Fitting a nanobody to holo-[acyl-carrier-protein] synthase

How does a binder grip a surface that mixes charged side chains, aromatic rings and an exposed strand of backbone? Charges need partners, rings favor nonpolar cover, and backbone hydrogen bonds demand precise geometry. This site on bacterial holo-[acyl-carrier-protein] synthase poses all three problems to a 119-residue nanobody. All structures here are computed, so every effect on binding is a prediction, not a measurement.

Target sequence: MIVGIGVDIAETIRFENLYARFGDRIARRLLTDYEISEFNKRNRPAAYLATRFAAKEAAAKALGTGFGTEVGYKSIEIGNDHSGKPILCFFKRAAILAEKKQVSNVLVSISDEKHYVVAMVVLES

Starting nanobody: QVKLQESGGGLVQPGGSLRLSCASSVPFLNIYRTGWYRQAPGKQRELVAGITNDGSTKYADSVKGRFTISRDDAKNTVFLQMNSLTTEDTAVYYCNARVFRGGLGYEYWGQGTQVTVSS

This is the structural model for those sequences.
């Protein structure tokens, strides 16, 4: 049973501008320690930031919450499985909120173009 | 609940080696990621090395070529081999595990083991 859905669209140019202005400080605000290690390997770091931002925004929408004291950007992490498919995981307070909604599975899909990223998150019970 | 137990820390001279061990109460095949973090006095905790359940490894730039993370599934233990140690490697080293069940993440920490590099 679907218990939450969220979608977010992000412009890549906004993250190009943020990265140009703030460097790694913006990455440290948005990314978990493990995501930072992937970020450091990327030829296009701003595009990576945009994909993770869009996925995390979509996840927060699916939970029915915003970002703040209960759920921060570092409470959500996107990795990949063996085939390279993105996996989205909740930690800390985000995991507690998902558990209260009886979430047993989290699905994510990310599509990006040169100028835009779209992310969609579905929560199943 | 996952319990993590570190061992192998101690005092070592510059240029020396240590091998840290982290034993887990559950099979590492059931753990998405295991890693070593360190925290020196007055500094933030930082990732030193990580290994995923598919065997992929990652290292902090400051330790590449000197440190090696490995996993022994039969012993249910993750190791950190630390070679060519310098005083800048002095820190408390923590074992960390991340477990995912259906997209829900759980994070566990060991108690930490002190590594001191001093002449």
């Amino acid at each position: 049973m679907i218990v939450g859905i969220g979608v977010d669209i992000a412009e890549t140019i906004r993250f190009e501008n943020l990265y140009a202005r703030f460097g790694d400080r913006i990455a440290r605000r948005l990314l978990t320690d493990y995501e930072i290690s992937e970020f450091n390997k990327r030829n296009r770091p701003a595009a990576y930031l945009a994909t993770r931002f869009a996925a995390k925004e979509a996840a927060a929408k699916a939970l029915g919450t915003g970002f703040g004291t209960e759920v921060g950007y570092k409470s959500i992490e996107i990795g990949n499985d063996h085939s390279g498919k993105p996996i989205l995981c909740f930690f800390k307070r985000a995991a507690i909120l998902a558990e209260k909604k009886q979430v047993s599975n989290v699905l994510v899909s990310i599509s990006d173009e040169k100028h835009y990223v779209v992310a969609m998150v579905v929560l199943e019970s | 609940q996952v319990k993590l137990q570190e061992s192998g820390g101690g005092l070592v001279q510059p240029g020396g080696s240590l091998r840290l061990s982290c034993a887990s109460s559950v099979p590492f095949l059931n753990i998405y990621r295991t890693g070593w973090y360190r925290q020196a006095p007055g500094k933030q905790r930082e990732l030193v090395a990580g290994i995923t359940n598919d065997g992929s490894t990652k290292y902090a730039d400051s330790v590449k070529g000197r440190f090696t993370i490995s996993r022994d599934d039969a012993k249910n233990t993750v190791f950190l081999q630390m070679n060519s140690l310098t005083t800048e490697d002095t820190a408390v080293y923590y074992c960390n595990a991340r477990v995912f069940r259906g997209g829900l993440g759980y994070e566990y920490w060991g108690q930490g083991t002190q590594v001191t590099v001093s002449s």

Residues are numbered sequentially along each chain, without an antibody numbering scheme. Initially, the binder's CDR3 loop hydrogen bonds to the backbone of target F90 and V106, while binder R33, K58 and R98 form salt bridges with target glutamates. Each mutant is made from the template, the best design so far, and succeeds it only if predicted to bind better. All replacements are in the binder.

Suppose R98->Y and Y106->F are introduced into CDR3. What happens to binding?

Result: Probably little changes. Y98 still lies against target F91 but gives up arginine's salt bridge to target E77. F106, lacking a hydroxyl, touches target E99 without hydrogen bonding to it. Neither polar link appears essential.

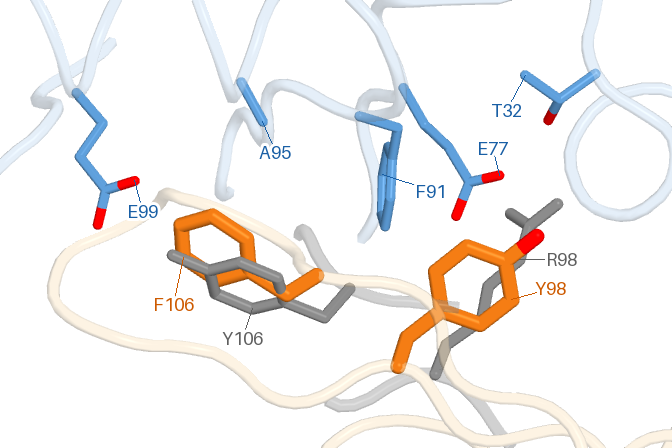
R98->Y and Y106->F near target E77, F91 and E99, with old side chains gray, new ones orange and target residues blue. In every panel, a dashed line is a polar contact in that particular model; the text counts only contacts that most of the models share.

Would a mutant with G103->F and L104->R outcompete the template?

Result: No, it would plausibly lose. In the template, G103 bonds to the backbone of target F90, and L104 rests against target F90 and E99. Added bulk or charge may disturb this fit, but the mutant cannot be placed reliably, so its contacts are unknown.

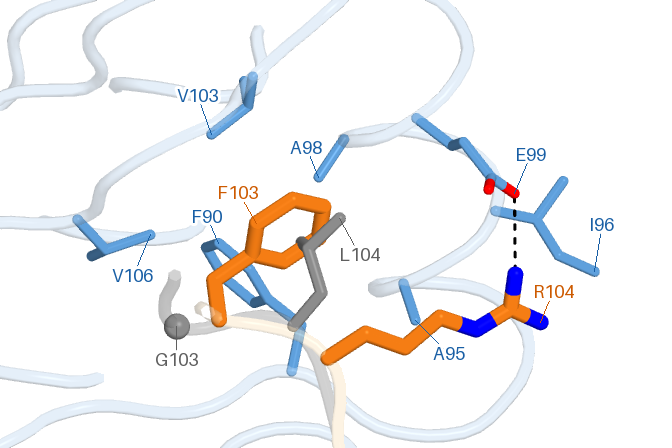
G103->F and L104->R near target F90, E99 and V106.

Evaluate G50->R with T52->R in CDR2: better binder, worse binder, or equivalent?

Result: A worse binder, by prediction, with no dependable placement. G50 only grazes target Y34 and T52 has no stable partner, so lost contacts explain little. Two neighboring positive charges may be hard to accommodate.

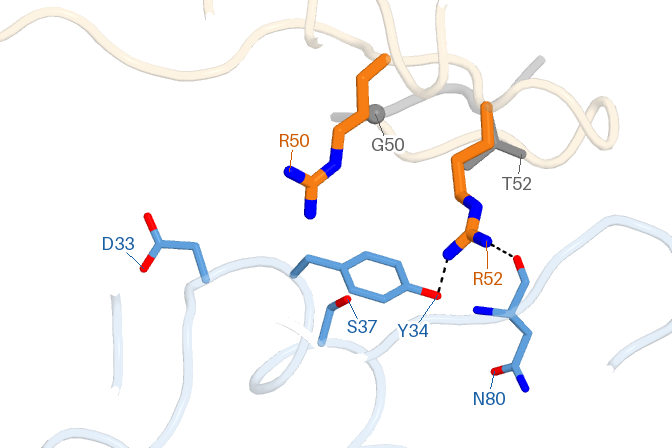
G50->R and T52->R near target D33, Y34 and S37.

Does combining D54->Y with G103->R sacrifice binding strength?

Result: Yes, predicted strength falls. CDR2's D54 originally touches target H82, while G103 bonds to the target's backbone. Both side chains grow, and without a trustworthy model of the complex, neither can be singled out.

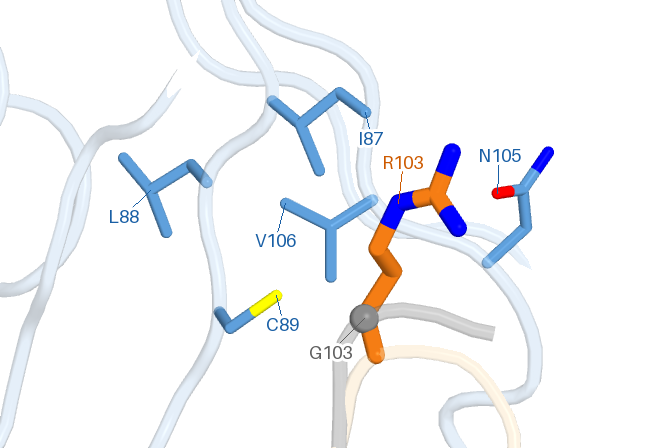
G103->R near target L88, C89 and V106.

Suppose CDR2 receives G50->W and K58->W. How does binding respond?

Result: It likely stays about the same. W50 rests on target Y34 and hydrogen bonds to target S37. W58 also meets S37, abandoning lysine's contact with Y34, its salt bridge to target E38 and its uneasy proximity to target K41. Binder G102 loses its backbone bond to target V106. Gains and losses may cancel.

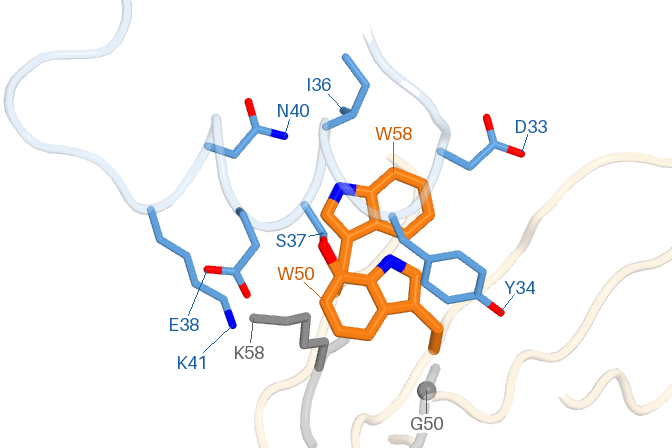
G50->W and K58->W near target Y34, S37, E38 and K41.

Would F100->L with G103->L beat the template?

Result: Plausibly not; it is predicted to be weaker. F100's ring lies against target C89, beside the strand residue that G103 bonds to. Leucine is nonpolar, but that evidently does not suffice here, and the mutant's position is uncertain.

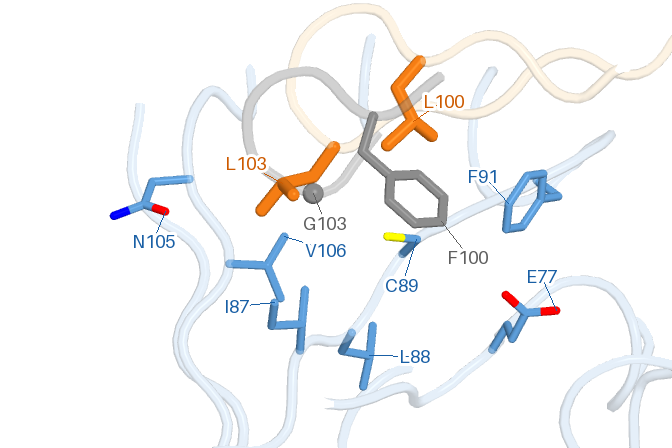
F100->L and G103->L near target C89, F91 and V106.

Evaluate L29->S with G105->A: better, worse, or equivalent?

Result: Worse in the prediction, with no clear binding arrangement. G105 bonds to the backbone of target F90, whereas CDR1's L29 has no lasting target contact. Serine might unsettle CDR1, or alanine might not suit CDR3 as it stands; this pair cannot tell us which.

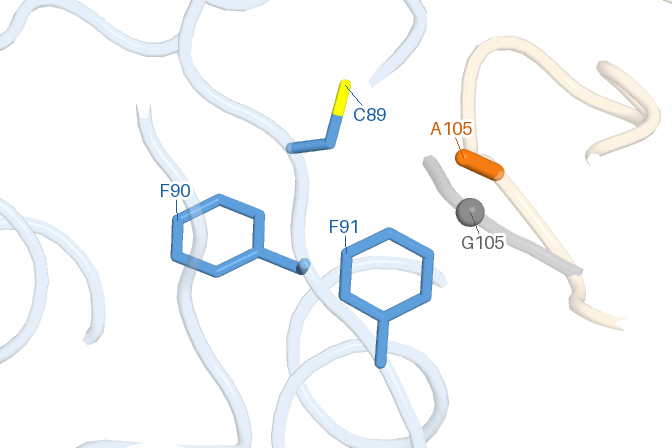
G105->A near target C89, F90 and F91.

Do D54->Y and Y106->N cost binding strength?

Result: Yes, they are expected to. They alter the residues that meet target H82 and E99, and no reliable complex emerges. Since F106 is tolerated without a hydrogen bond to E99, losing the ring may matter more, though D54->Y could equally be responsible.

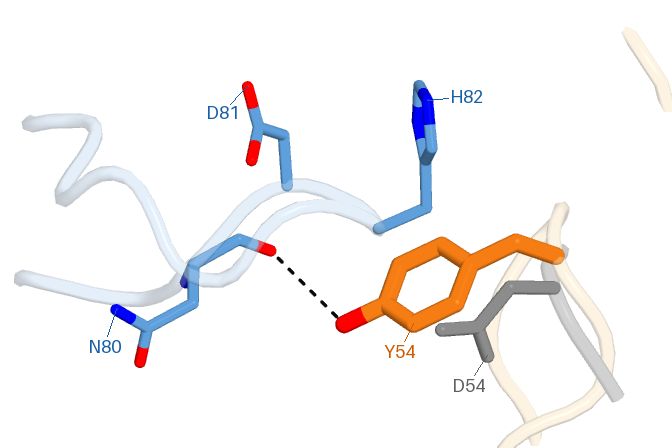
D54->Y near target N80, D81 and H82.

Suppose R98->E and G102->D enter CDR3. What becomes of binding?

Result: It probably weakens, and the mutant's placement is unresolved. R98 pairs with target E77, so glutamate could turn attraction into repulsion. Aspartate adds further negative charge where G102 bonds to the backbone of target V106.

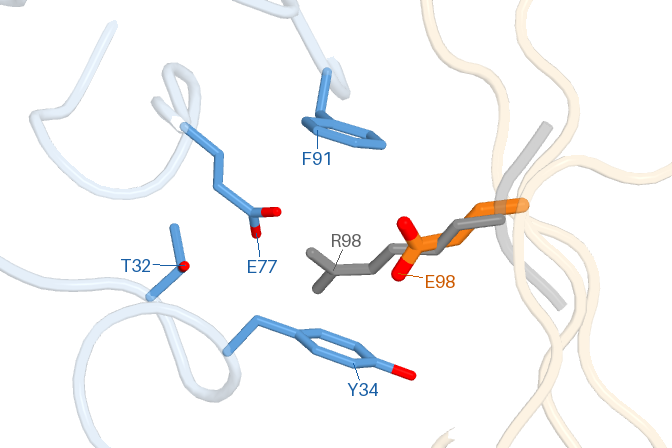
R98->E near target Y34, E77 and F91.

Would T52->G with L104->Y outcompete the template?

Result: No, it would likely fall behind. T52 has no steady partner to lose, but glycine could loosen CDR2, and tyrosine may not fit leucine's place against target F90 and E99. The model is too uncertain to confirm either idea.

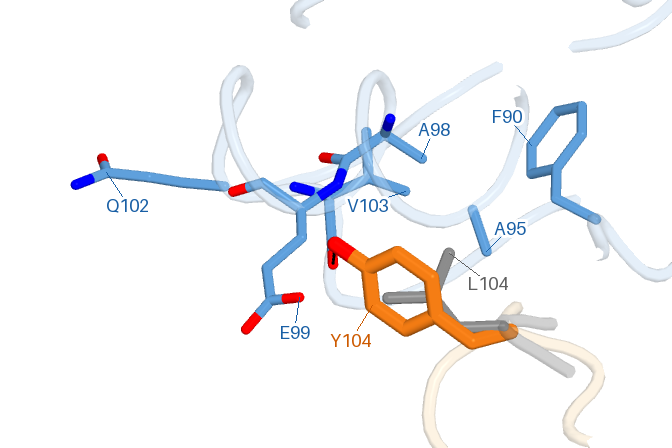
L104->Y near target F90, A95 and E99.

Is a mutant with R33->K and G102->R better, worse, or equivalent?

Result: It is predicted to be worse, with no settled position. CDR1's R33 both leans on target Y34 and pairs with target E77. Lysine keeps the charge but lacks arginine's flat tip. Changing G102, beside target V106, may also contribute.

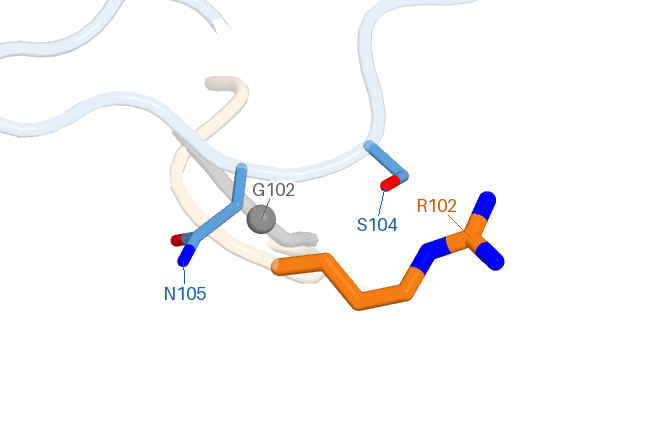
G102->R near target S104 and N105.

Does R98->S with L104->D sacrifice strength?

Result: Yes, computed binding weakens, and the new contacts cannot be read. Serine cannot form the salt bridge to target E77, but neither can the tolerated Y98. Aspartate looks more suspect, putting negative charge where leucine meets target F90 and the acidic E99.

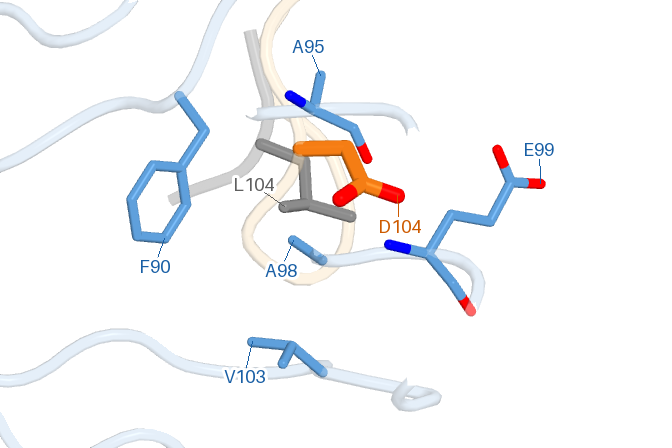
L104->D near target F90, A95 and E99.

Suppose we introduce Y32->K and Y106->I. What happens?

Result: Binding is expected to weaken. CDR1's Y32 only brushes target E77, G79 and N80, while Y106 hydrogen bonds to target E99. Both aromatic rings disappear, which may matter, but no convincing complex shows how.

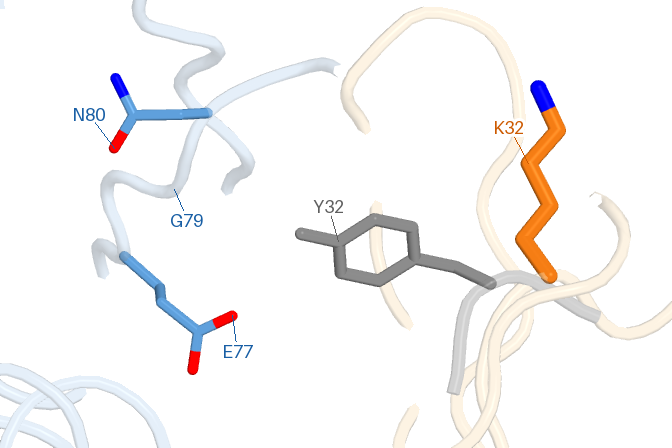
Y32->K near target E77, G79 and N80.

Would K58->T with G102->K win against the template?

Result: Plausibly not; they look evenly matched. T58 touches target S37, shedding both the attraction to target E38 and the repulsion from target K41. K102 keeps the backbone bond to target V106 and reaches target S104 and N105, but binder L104 loses target F90 and E99. Position 102 can apparently hold a long, positive side chain.

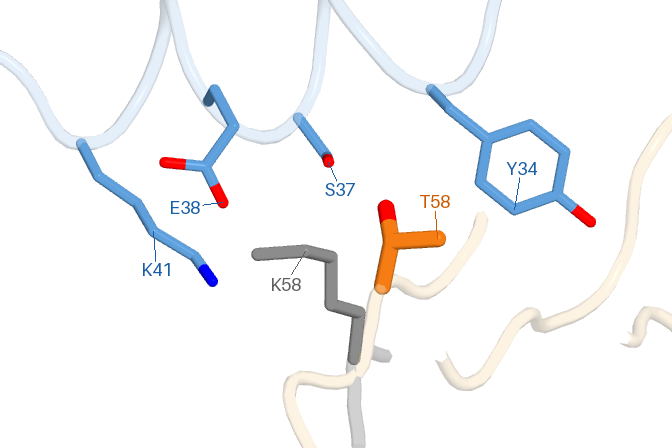
K58->T near target Y34, S37, E38 and K41.

Evaluate F100->Q with G103->P: better, worse, or equivalent?

Result: A better binder, by prediction, and the new template. Q100 maintains contact with target C89. P103 keeps the backbone bond to target F90 and adds contacts with target S104, N105 and V106, although binder G102 no longer bonds to V106. Proline's compact ring may brace the loop and fit where phenylalanine, arginine and leucine do not, but glutamine could share the credit.

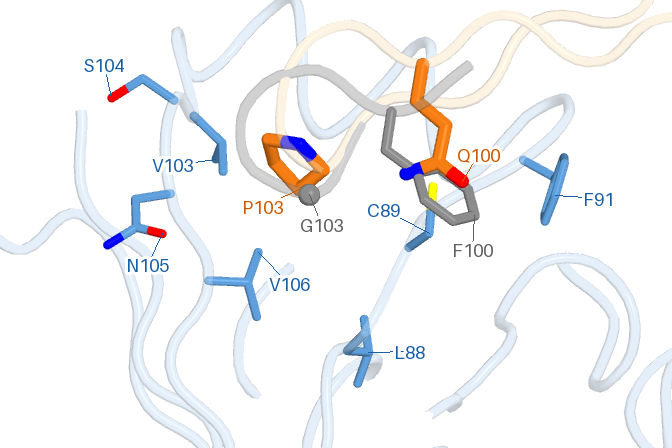
F100->Q and G103->P near target C89, S104, N105 and V106.

Do R98->A and G105->A sacrifice binding strength?

Result: No, predicted strength improves greatly, and both join the template. A98 gives up the salt bridge to target E77 but still touches target F91. A105 retains the backbone bond to target F90 and also meets F91. Binder Y32 now reaches target C89 and F91, and binder R33 reaches F91 too. Removing arginine may let the binder close around that ring. G105->A fares poorly alongside L29->S on the starting template, so its context seems to matter.

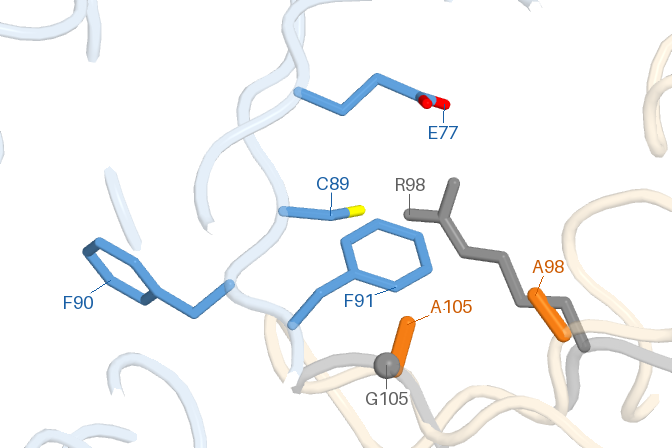
R98->A and G105->A near target E77, C89, F90 and F91.

Suppose T52->Y and E107->D are introduced. What happens to binding?

Result: It likely weakens sharply. In this template T52 touches target Y34, and CDR3's E107 touches target F91. Both replacements keep those partners, while binder K58 loses its contact with Y34. Tyrosine may crowd the area, but the contacts do not explain so large a drop.

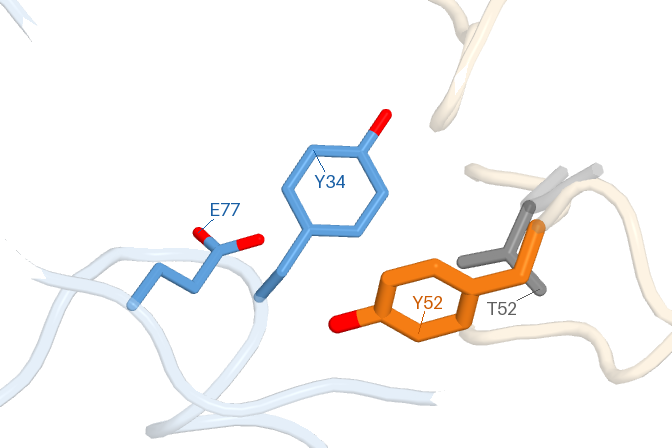
T52->Y near target Y34 and E77.

Would Y32->F with E107->D outcompete the template?

Result: Yes, plausibly it would, and both are kept. F32 preserves contacts with target I87, C89 and F91 and adds target E77; shedding the hydroxyl may suit this largely nonpolar patch. D107 stays against F91. Binder A105 gains target C89 and binder D54 gains target D81, while binder Y106 loses its hydrogen bond to target E99. Because E107->D appears in both this mutant and the preceding one, T52->Y is the likelier cause of that earlier drop.

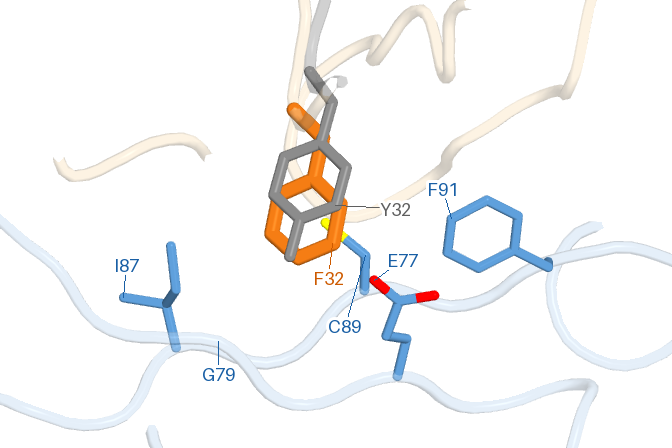
Y32->F near target E77, I87, C89 and F91.

This last mutant is the best overall. It carries Y32->F, R98->A, F100->Q, G103->P, G105->A and E107->D, has a confidently modeled interface, and is predicted to bind far better than the starting nanobody.

Final nanobody: QVKLQESGGGLVQPGGSLRLSCASSVPFLNIFRTGWYRQAPGKQRELVAGITNDGSTKYADSVKGRFTISRDDAKNTVFLQMNSLTTEDTAVYYCNAAVQRGPLAYDYWGQGTQVTVSS

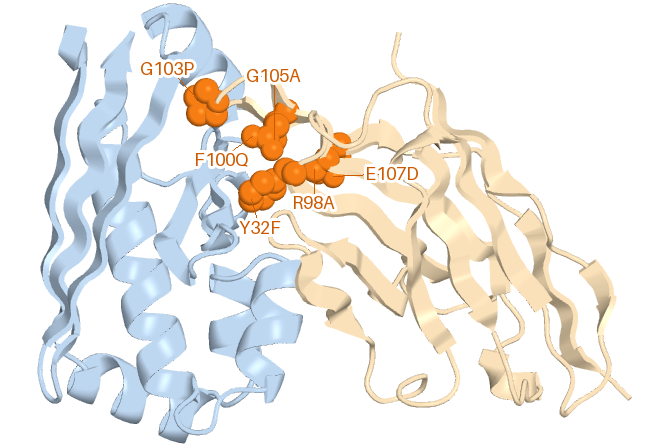
The final complex, with the target pale blue, the binder pale orange and side chains that differ from the start as orange spheres.

What does this target want from a binder? The predictions favor a close fit around target C89, F90 and F91. Binder P103 and A105 supply backbone hydrogen bonds to F90, and L104 adds nonpolar contact. Small alanines at binder positions 98 and 105, with an aromatic F32, surround F91. At the margins, binder R33 pairs with target E77 and R101 with target E99, while framework Y37 and L47 meet the helix bearing target D33 and Y34. The salt bridges from binder positions 58 and 98 appear dispensable.

The predictions discourage large side chains at binder positions 52 and 103, charge or extra bulk at 104, tyrosine at 54, acid at 98 or 102, and loss of the ring at 106. These warnings are tentative, because every replacement is tested with a partner.